Designing a minibinder against a MarR family transcriptional regulator

The target is a DNA-binding MarR family transcriptional regulator from Microbacteriaceae.

Target sequence: MAERKNHEATSSYWYDDDADDVTRAILVLQALRRFKAADSAMRHRTQAEMDMNETDLLALRHLIAAEARGHEVGPKELSEVLRITTAATAKLLARLVHSGHIRREVHPTDRRAQRLYATRNAHQEVRKTLGDMHERMIAVAQDFSAEQQRAIIDFLDAMSTSMHTPAEESKAARHSLATRHPAAH

Starting binder sequence: MSKLEEFESAIERWLYRGDMDIEEFLERYGLDSDLARYLFYIWWFFGFTPRELAEYILSEINK

Predicted structure:
Amino acid sequence: MAERKNHEATSSYWYDDDADDVTRAILVLQALRRFKAADSAMRHRTQAEMDMNETDLLALRHLIAAEARGHEVGPKELSEVLRITTAATAKLLARLVHSGHIRREVHPTDRRAQRLYATRNAHQEVRKTLGDMHERMIAVAQDFSAEQQRAIIDFLDAMSTSMHTPAEESKAARHSLATRHPAAH
Amino acid sequence: MSKLEEFESAIERWLYRGDMDIEEFLERYGLDSDLARYLFYIWWFFGFTPRELAEYILSEINK
Repeated sequence: MAERKNHEATSSYWYDDDADDVTRAILVLQALRRFKAADSAMRHRTQAEMDMNETDLLALRHLIAAEARGHEVGPKELSEVLRITTAATAKLLARLVHSGHIRREVHPTDRRAQRLYATRNAHQEVRKTLGDMHERMIAVAQDFSAEQQRAIIDFLDAMSTSMHTPAEESKAARHSLATRHPAAH
Repeated sequence: MSKLEEFESAIERWLYRGDMDIEEFLERYGLDSDLARYLFYIWWFFGFTPRELAEYILSEINK
């Protein structure tokens, strides 16, 4: 604790603590913003490598998940899930069939019924493109100590919860935040 | 417990609790342990849930 004779001096840590705390918080938020920009850039590069935009990737995701549970997907369902028009869905399907990421099957007994599937090539591209990136990310995380990792997790969980909570509810329920966050699992 | 519930629990232990050797688990069901890399990445990049991953594993067994 600094002596009182430096009480009003600009070099006293006691009188600058709130400013230092705010400055450190701002630096953390700046780092988070840089991470968000890097993640966005990585996702844009991945989209370019696969020749797929964000909506295309959401379509692929839906088809992979649906096939895994034995659920057949047609163009109408895809339009509804992606929240785009039927015309936009038709363009998306034409693009993804042409690029070899999706295949269509026409029912033998109902030629208006189409079933959509991710191709083997699409599955292979996902494995190649994403695998290398995640291995590098895991290695970065492993270079931190367990205590540092816990602090990072706690911060990200708290920020995620704050972003999902409506402003009015957040003011009233701030101290009970941990009970509503899925990561508490 | 159904196979789907068992697989979902194994995924939760692997990804959320860190107390499951997922490669050994997959091998017990006759699956290539390299599938673990694909599961991790569709979880991370596509946001697959543990239930969706469990459904994927079950579908691979049935091929």

Every structure and outcome here is computed by a predictive model, and none is measured in an experiment.

The starting binder is the first parent. In its fourth helix, Glu52 forms a salt bridge with the target's Arg61. What happens on mutating glutamate 52 to aspartate?

Result: a large predicted loss, with no reliable placement of the binder. Aspartate keeps the charge but is one carbon shorter, so the bridge probably depends on reach.

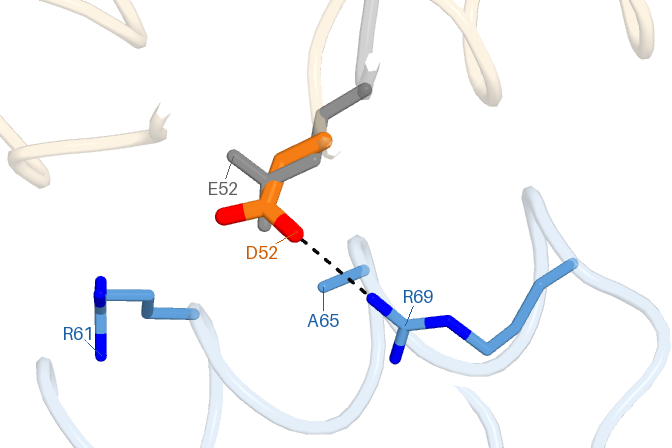
Glutamate 52 to aspartate near the target's Arg61, Ala65 and Arg69, with the old side chain gray, the new one orange and target residues blue. Here and below, any dashes link polar atoms that lie close in one sampled model; the text counts only contacts that most of the models share.

The binder's Tyr38, in the third helix, hydrogen-bonds to the target's His123 and rests on Val126 and Arg127. Its loop residue Phe48 lies against the target's Arg61, Ile64 and Ala65. How does a candidate fare with tyrosine 38 to glutamine and phenylalanine 48 to leucine?

Result: it is far less likely to bind, by the model, which finds no convincing complex. Losing either aromatic surface could be responsible.

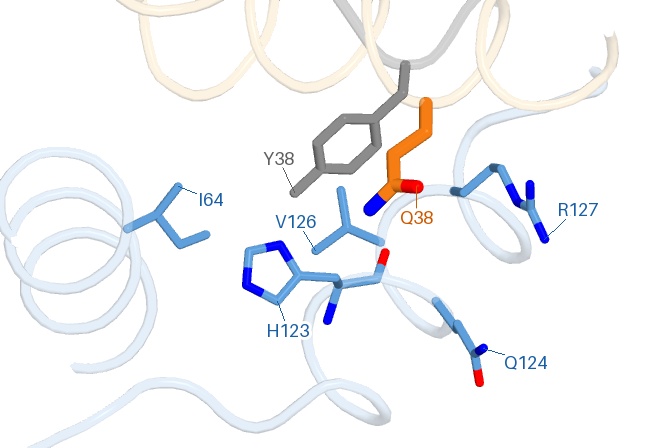
Tyrosine 38 to glutamine, with the target's Ile64, His123, Gln124, Val126 and Arg127.

At the same two sites, what if tyrosine 38 to glutamine comes with phenylalanine 48 to tryptophan?

Result: the modelled interface deteriorates sharply, leaving the binder's position uncertain. A larger ring at 48 does not rescue the candidate, though the two mutations' effects cannot be separated here.

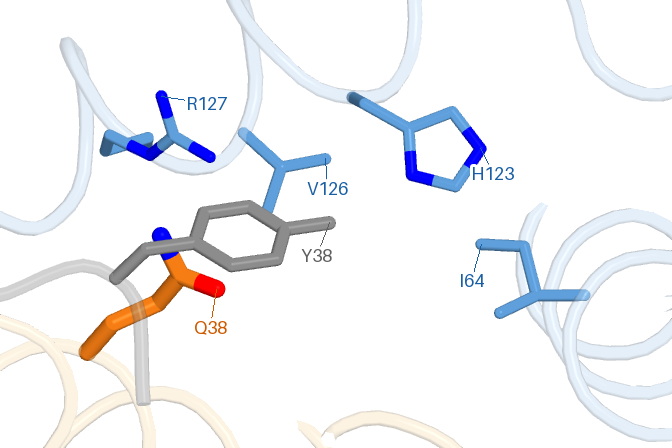
Tyrosine 38 to glutamine, with the target's Ile64, His123, Val126 and Arg127.

The binder's Leu35, in the third helix, only grazes the target's Arg127, while Gly47 in the loop makes a backbone hydrogen bond to the target's Arg61. What follows from leucine 35 to isoleucine with glycine 47 to tryptophan?

Result: the prediction is essentially unchanged, and the parent stays. Ile35 still grazes Arg127 and Trp47 keeps the hydrogen bond. The new ring probably fits because it points away from the target.

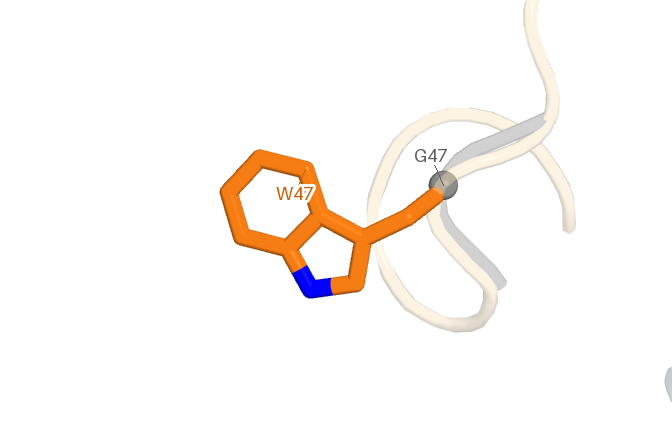
Glycine 47 to tryptophan, with no target residue close enough to draw.

The binder's Phe48 covers the target's Arg61, Ile64 and Ala65. What does phenylalanine 48 to histidine do on its own?

Result: a predicted loss. His48 keeps Arg61 and Ala65 but loses Ile64, suggesting that a smaller, more polar ring covers this hydrophobic patch less well.

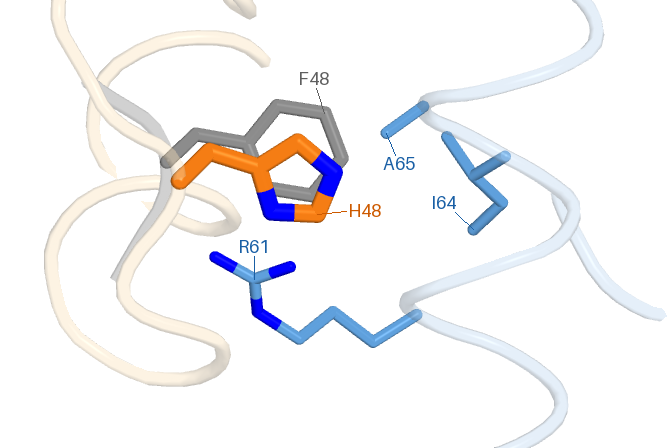
Phenylalanine 48 to histidine, beside the target's Arg61, Ile64 and Ala65.

Ending the binder's third helix, Phe46 touches the target's Leu57, Arg61 and Val126, and its backbone hydrogen-bonds to Arg61. In the fourth helix, Tyr56 rests on the target's Ile64 and Ala68. What comes of phenylalanine 46 to tryptophan with tyrosine 56 to alanine?

Result: the modelled interface deteriorates. Trp46 trades Leu57 for the target's Leu60 and Ile64, keeping its other contacts, while Ala56 merely brushes Ala68. The binder's Glu60 gains a salt bridge to the target's Arg127. Lost tyrosine packing may outweigh these additions, although tryptophan could also contribute to the loss.

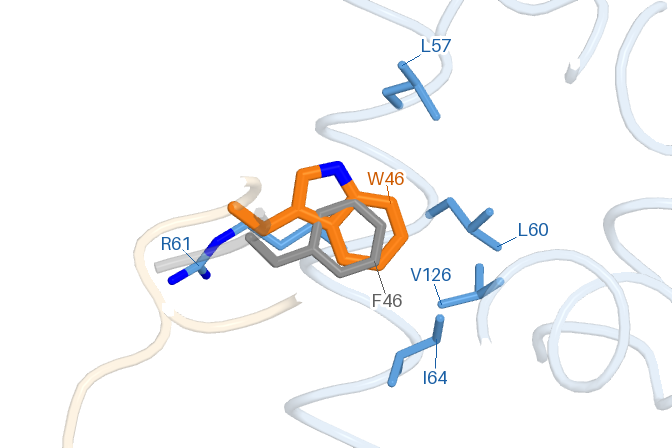
Phenylalanine 46 to tryptophan, among the target's Leu57, Leu60, Arg61, Ile64 and Val126.

The binder's Phe40, in the third helix, sits against the target's His134 and Ile138, and its Glu52 pairs with the target's Arg61. What about phenylalanine 40 to histidine with glutamate 52 to tyrosine?

Result: a large predicted loss, without a dependable bound arrangement. Tyrosine cannot form the salt bridge, which fits the aspartate outcome, but a more polar residue at 40 may matter too.

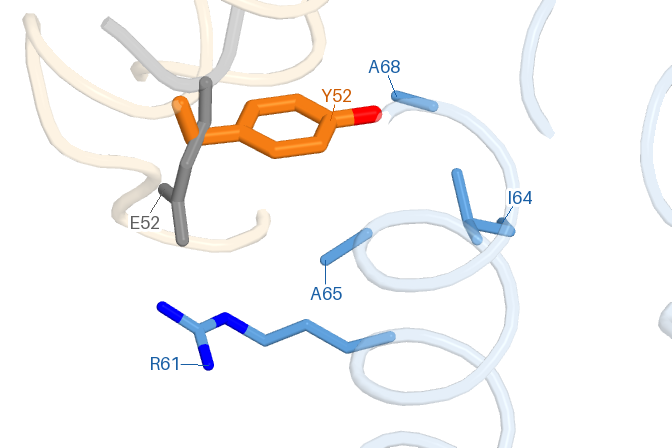
Glutamate 52 to tyrosine, near the target's Arg61, Ile64, Ala65 and Ala68.

Neither Arg17 in the binder's first helix nor Ala36 in its third makes lasting contact with the target. What is the effect of arginine 17 to glutamate with alanine 36 to glycine?

Result: this candidate is more likely to bind, by the model, and becomes the parent, carrying both mutations forward. Neither new residue steadily touches the target, so contacts do not explain the gain, and neither mutation can be credited alone.

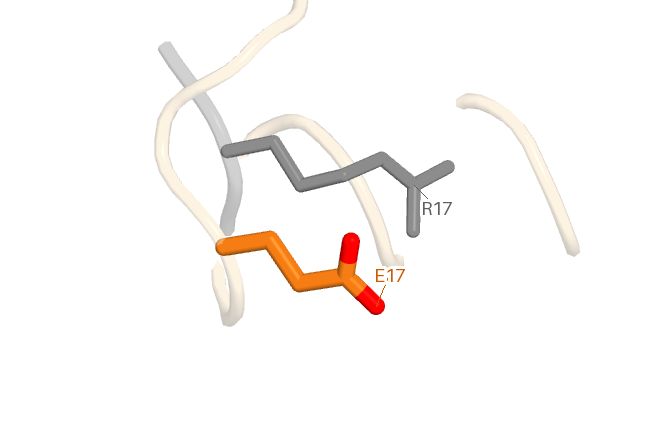
Arginine 17 to glutamate, with no target residue within drawing range.

Ser59, in the binder's fourth helix, nestles against the target's Ala68. How does serine 59 to isoleucine fare?

Result: the modelled interface deteriorates greatly. Ile59 still touches Ala68, so the contacts offer no clear cause. A bulky, branched side chain may be hard to accommodate here.

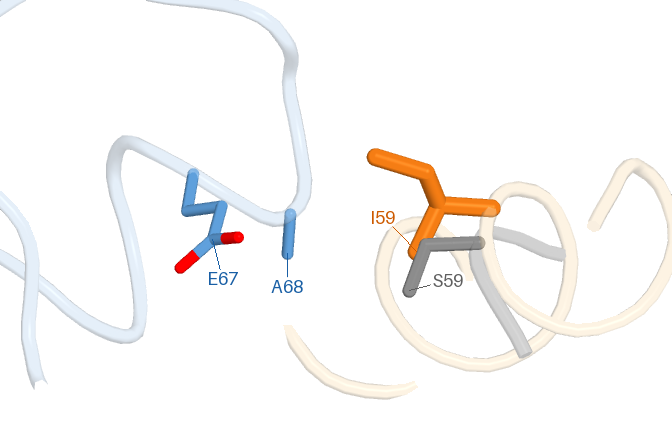
Serine 59 to isoleucine, beside the target's Glu67 and Ala68.

In this parent, Tyr38 lies on the target's Val126 and Arg127, and Ser59 on its Ala68. What happens with tyrosine 38 to glutamine and serine 59 to lysine?

Result: the candidate is far less likely to bind, by the model, and has no trustworthy docked position. Both the missing ring and the added bulk at 59 are plausible causes.

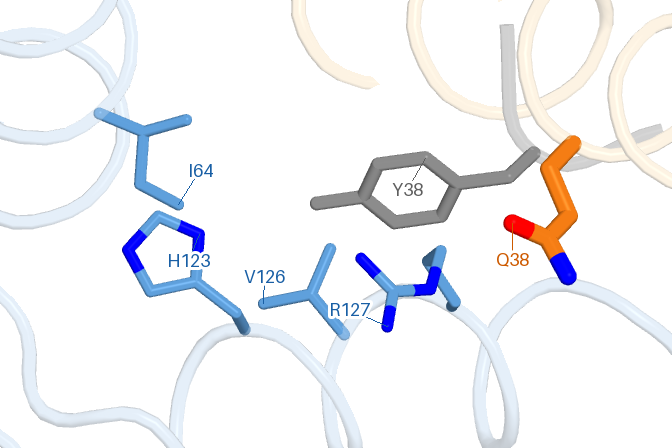
Tyrosine 38 to glutamine, shown with the target's Ile64, His123, Val126 and Arg127.

Arg37, in the binder's third helix, forms a salt bridge with the target's Glu135, and Phe46 meets the target's Leu57, Arg61 and Val126. What does arginine 37 to glutamate with phenylalanine 46 to tryptophan bring?

Result: a predicted loss. Glu37 gives up the bridge and sits near the target's like-charged Asp132, although it hydrogen-bonds to the backbone of Met133 and His134. Trp46 adds contact with the target's Ile64. Among other shifts, the binder's Phe45 loses the target's Thr46 and Leu57. Charge repulsion, crowding by tryptophan, or both may be at work.

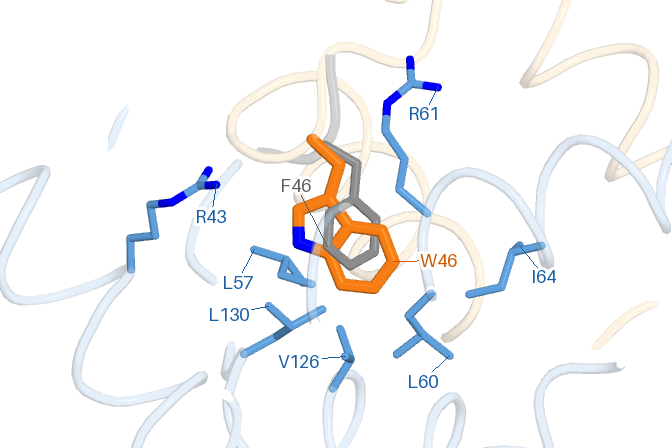
Phenylalanine 46 to tryptophan, with the target's Arg43, Leu57, Leu60, Arg61, Ile64, Val126 and Leu130.

Trp44, in the binder's third helix, leans on the target's Met137. What follows from tryptophan 44 to leucine?

Result: the modelled interface deteriorates severely. Leu44 touches the target's His134 instead, and the binder's Phe40 shifts from His134 to the target's Ile138. Leucine seems too short to reach Met137, and the surrounding packing rearranges.

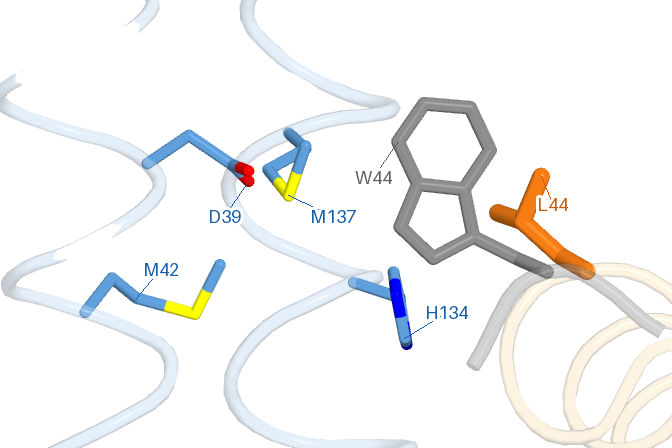
Tryptophan 44 to leucine, near the target's Asp39, Met42, His134 and Met137.

Also in the binder's third helix, Tyr41 contacts the target's Leu130, Gly131 and His134, hydrogen-bonding to the backbone of the latter two. How does tyrosine 41 to isoleucine turn out?

Result: a predicted gain, and this candidate becomes the parent. Ile41 keeps Leu130 and Gly131 while giving up His134 and the hydrogen bonds. A compact hydrophobic side chain may sit more comfortably against the target helix, making those bonds dispensable.

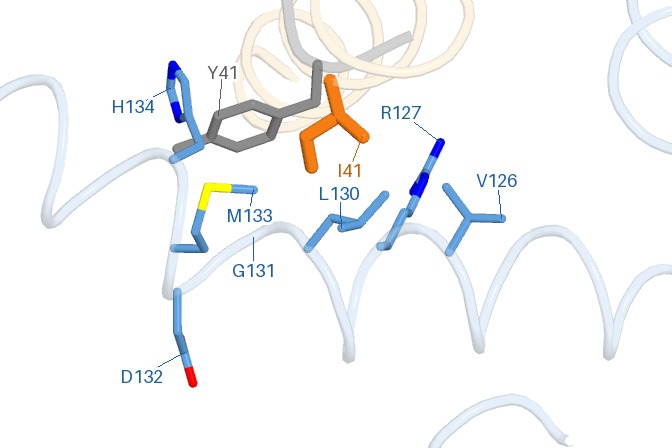
Tyrosine 41 to isoleucine, alongside the target's Val126, Arg127 and Leu130 through His134.

The binder's Phe48 still lies on the target's Arg61, Ile64 and Ala65. What does phenylalanine 48 to tryptophan do by itself?

Result: a large predicted loss, with no credible complex. Taken with the histidine outcome, this suggests that the site suits phenylalanine's size and nonpolar character.

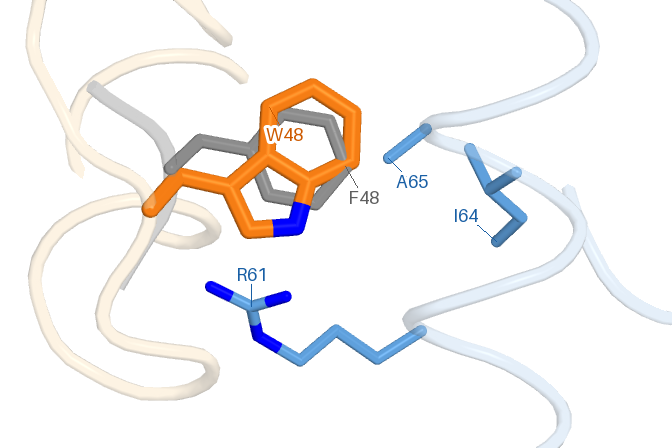
Phenylalanine 48 to tryptophan, beside the target's Arg61, Ile64 and Ala65.

In this parent, Tyr38 hydrogen-bonds to the target's His123 and covers Val126 and Arg127. Phe45, in the same helix, contacts the target's Arg43, Thr46, Leu57 and Leu130, with a backbone hydrogen bond to Arg43. What comes of tyrosine 38 to methionine with phenylalanine 45 to methionine?

Result: the candidate is much less likely to bind, by the model. Met38 keeps the packing but loses the His123 bond. Met45 picks up the target's Met42 but loses Thr46, Leu57 and the backbone bond, and the binder's Ile41 slips off the target's Gly131. Flexible chains probably replace these rings poorly, though each mutation's share is unknown.

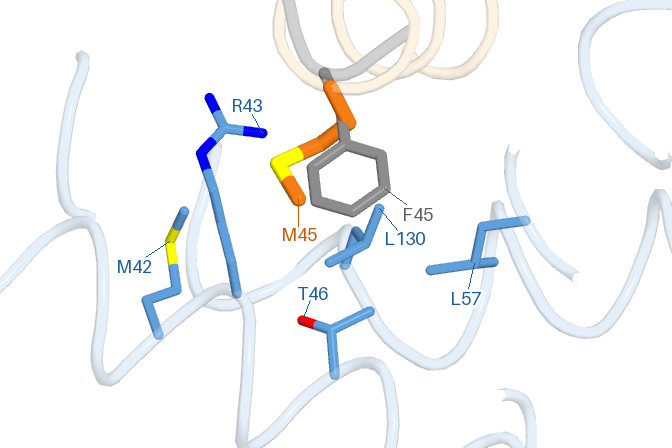
Phenylalanine 45 to methionine, among the target's Met42, Arg43, Thr46, Leu57 and Leu130.

The best design overall carries arginine 17 to glutamate, alanine 36 to glycine and tyrosine 41 to isoleucine. It shows a large predicted gain over the start, and its interface is modelled with confidence.

Final binder sequence: MSKLEEFESAIERWLYEGDMDIEEFLERYGLDSDLGRYLFIIWWFFGFTPRELAEYILSEINK

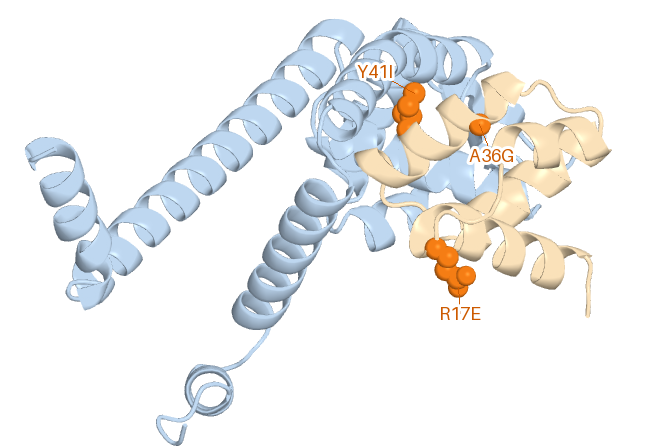
The whole final complex, with the target pale blue, the binder pale orange and side chains that differ from the start as orange spheres.

Against this target, the predictions favor a largely hydrophobic surface flanked by salt bridges. Single mutations support phenylalanine at binder position 48 over the target's Arg61, Ile64 and Ala65, tryptophan at 44 reaching Met137, and compact isoleucine at 41 against Leu130 and Gly131. They also support full-length glutamate at 52 for the target's Arg61 and small serine at 59 beside Ala68.

Paired mutations give weaker grounds for keeping the binder's Arg37 opposite the target's Glu135, and for keeping its aromatic residues Tyr38, Phe40, Phe45, Phe46 and Tyr56. The predictions argue against shortening the side chains at 44 or 52, adding bulk at 59, enlarging the ring at 48 or making it polar, and, more tentatively, placing an acid at 37 near the target's Asp132.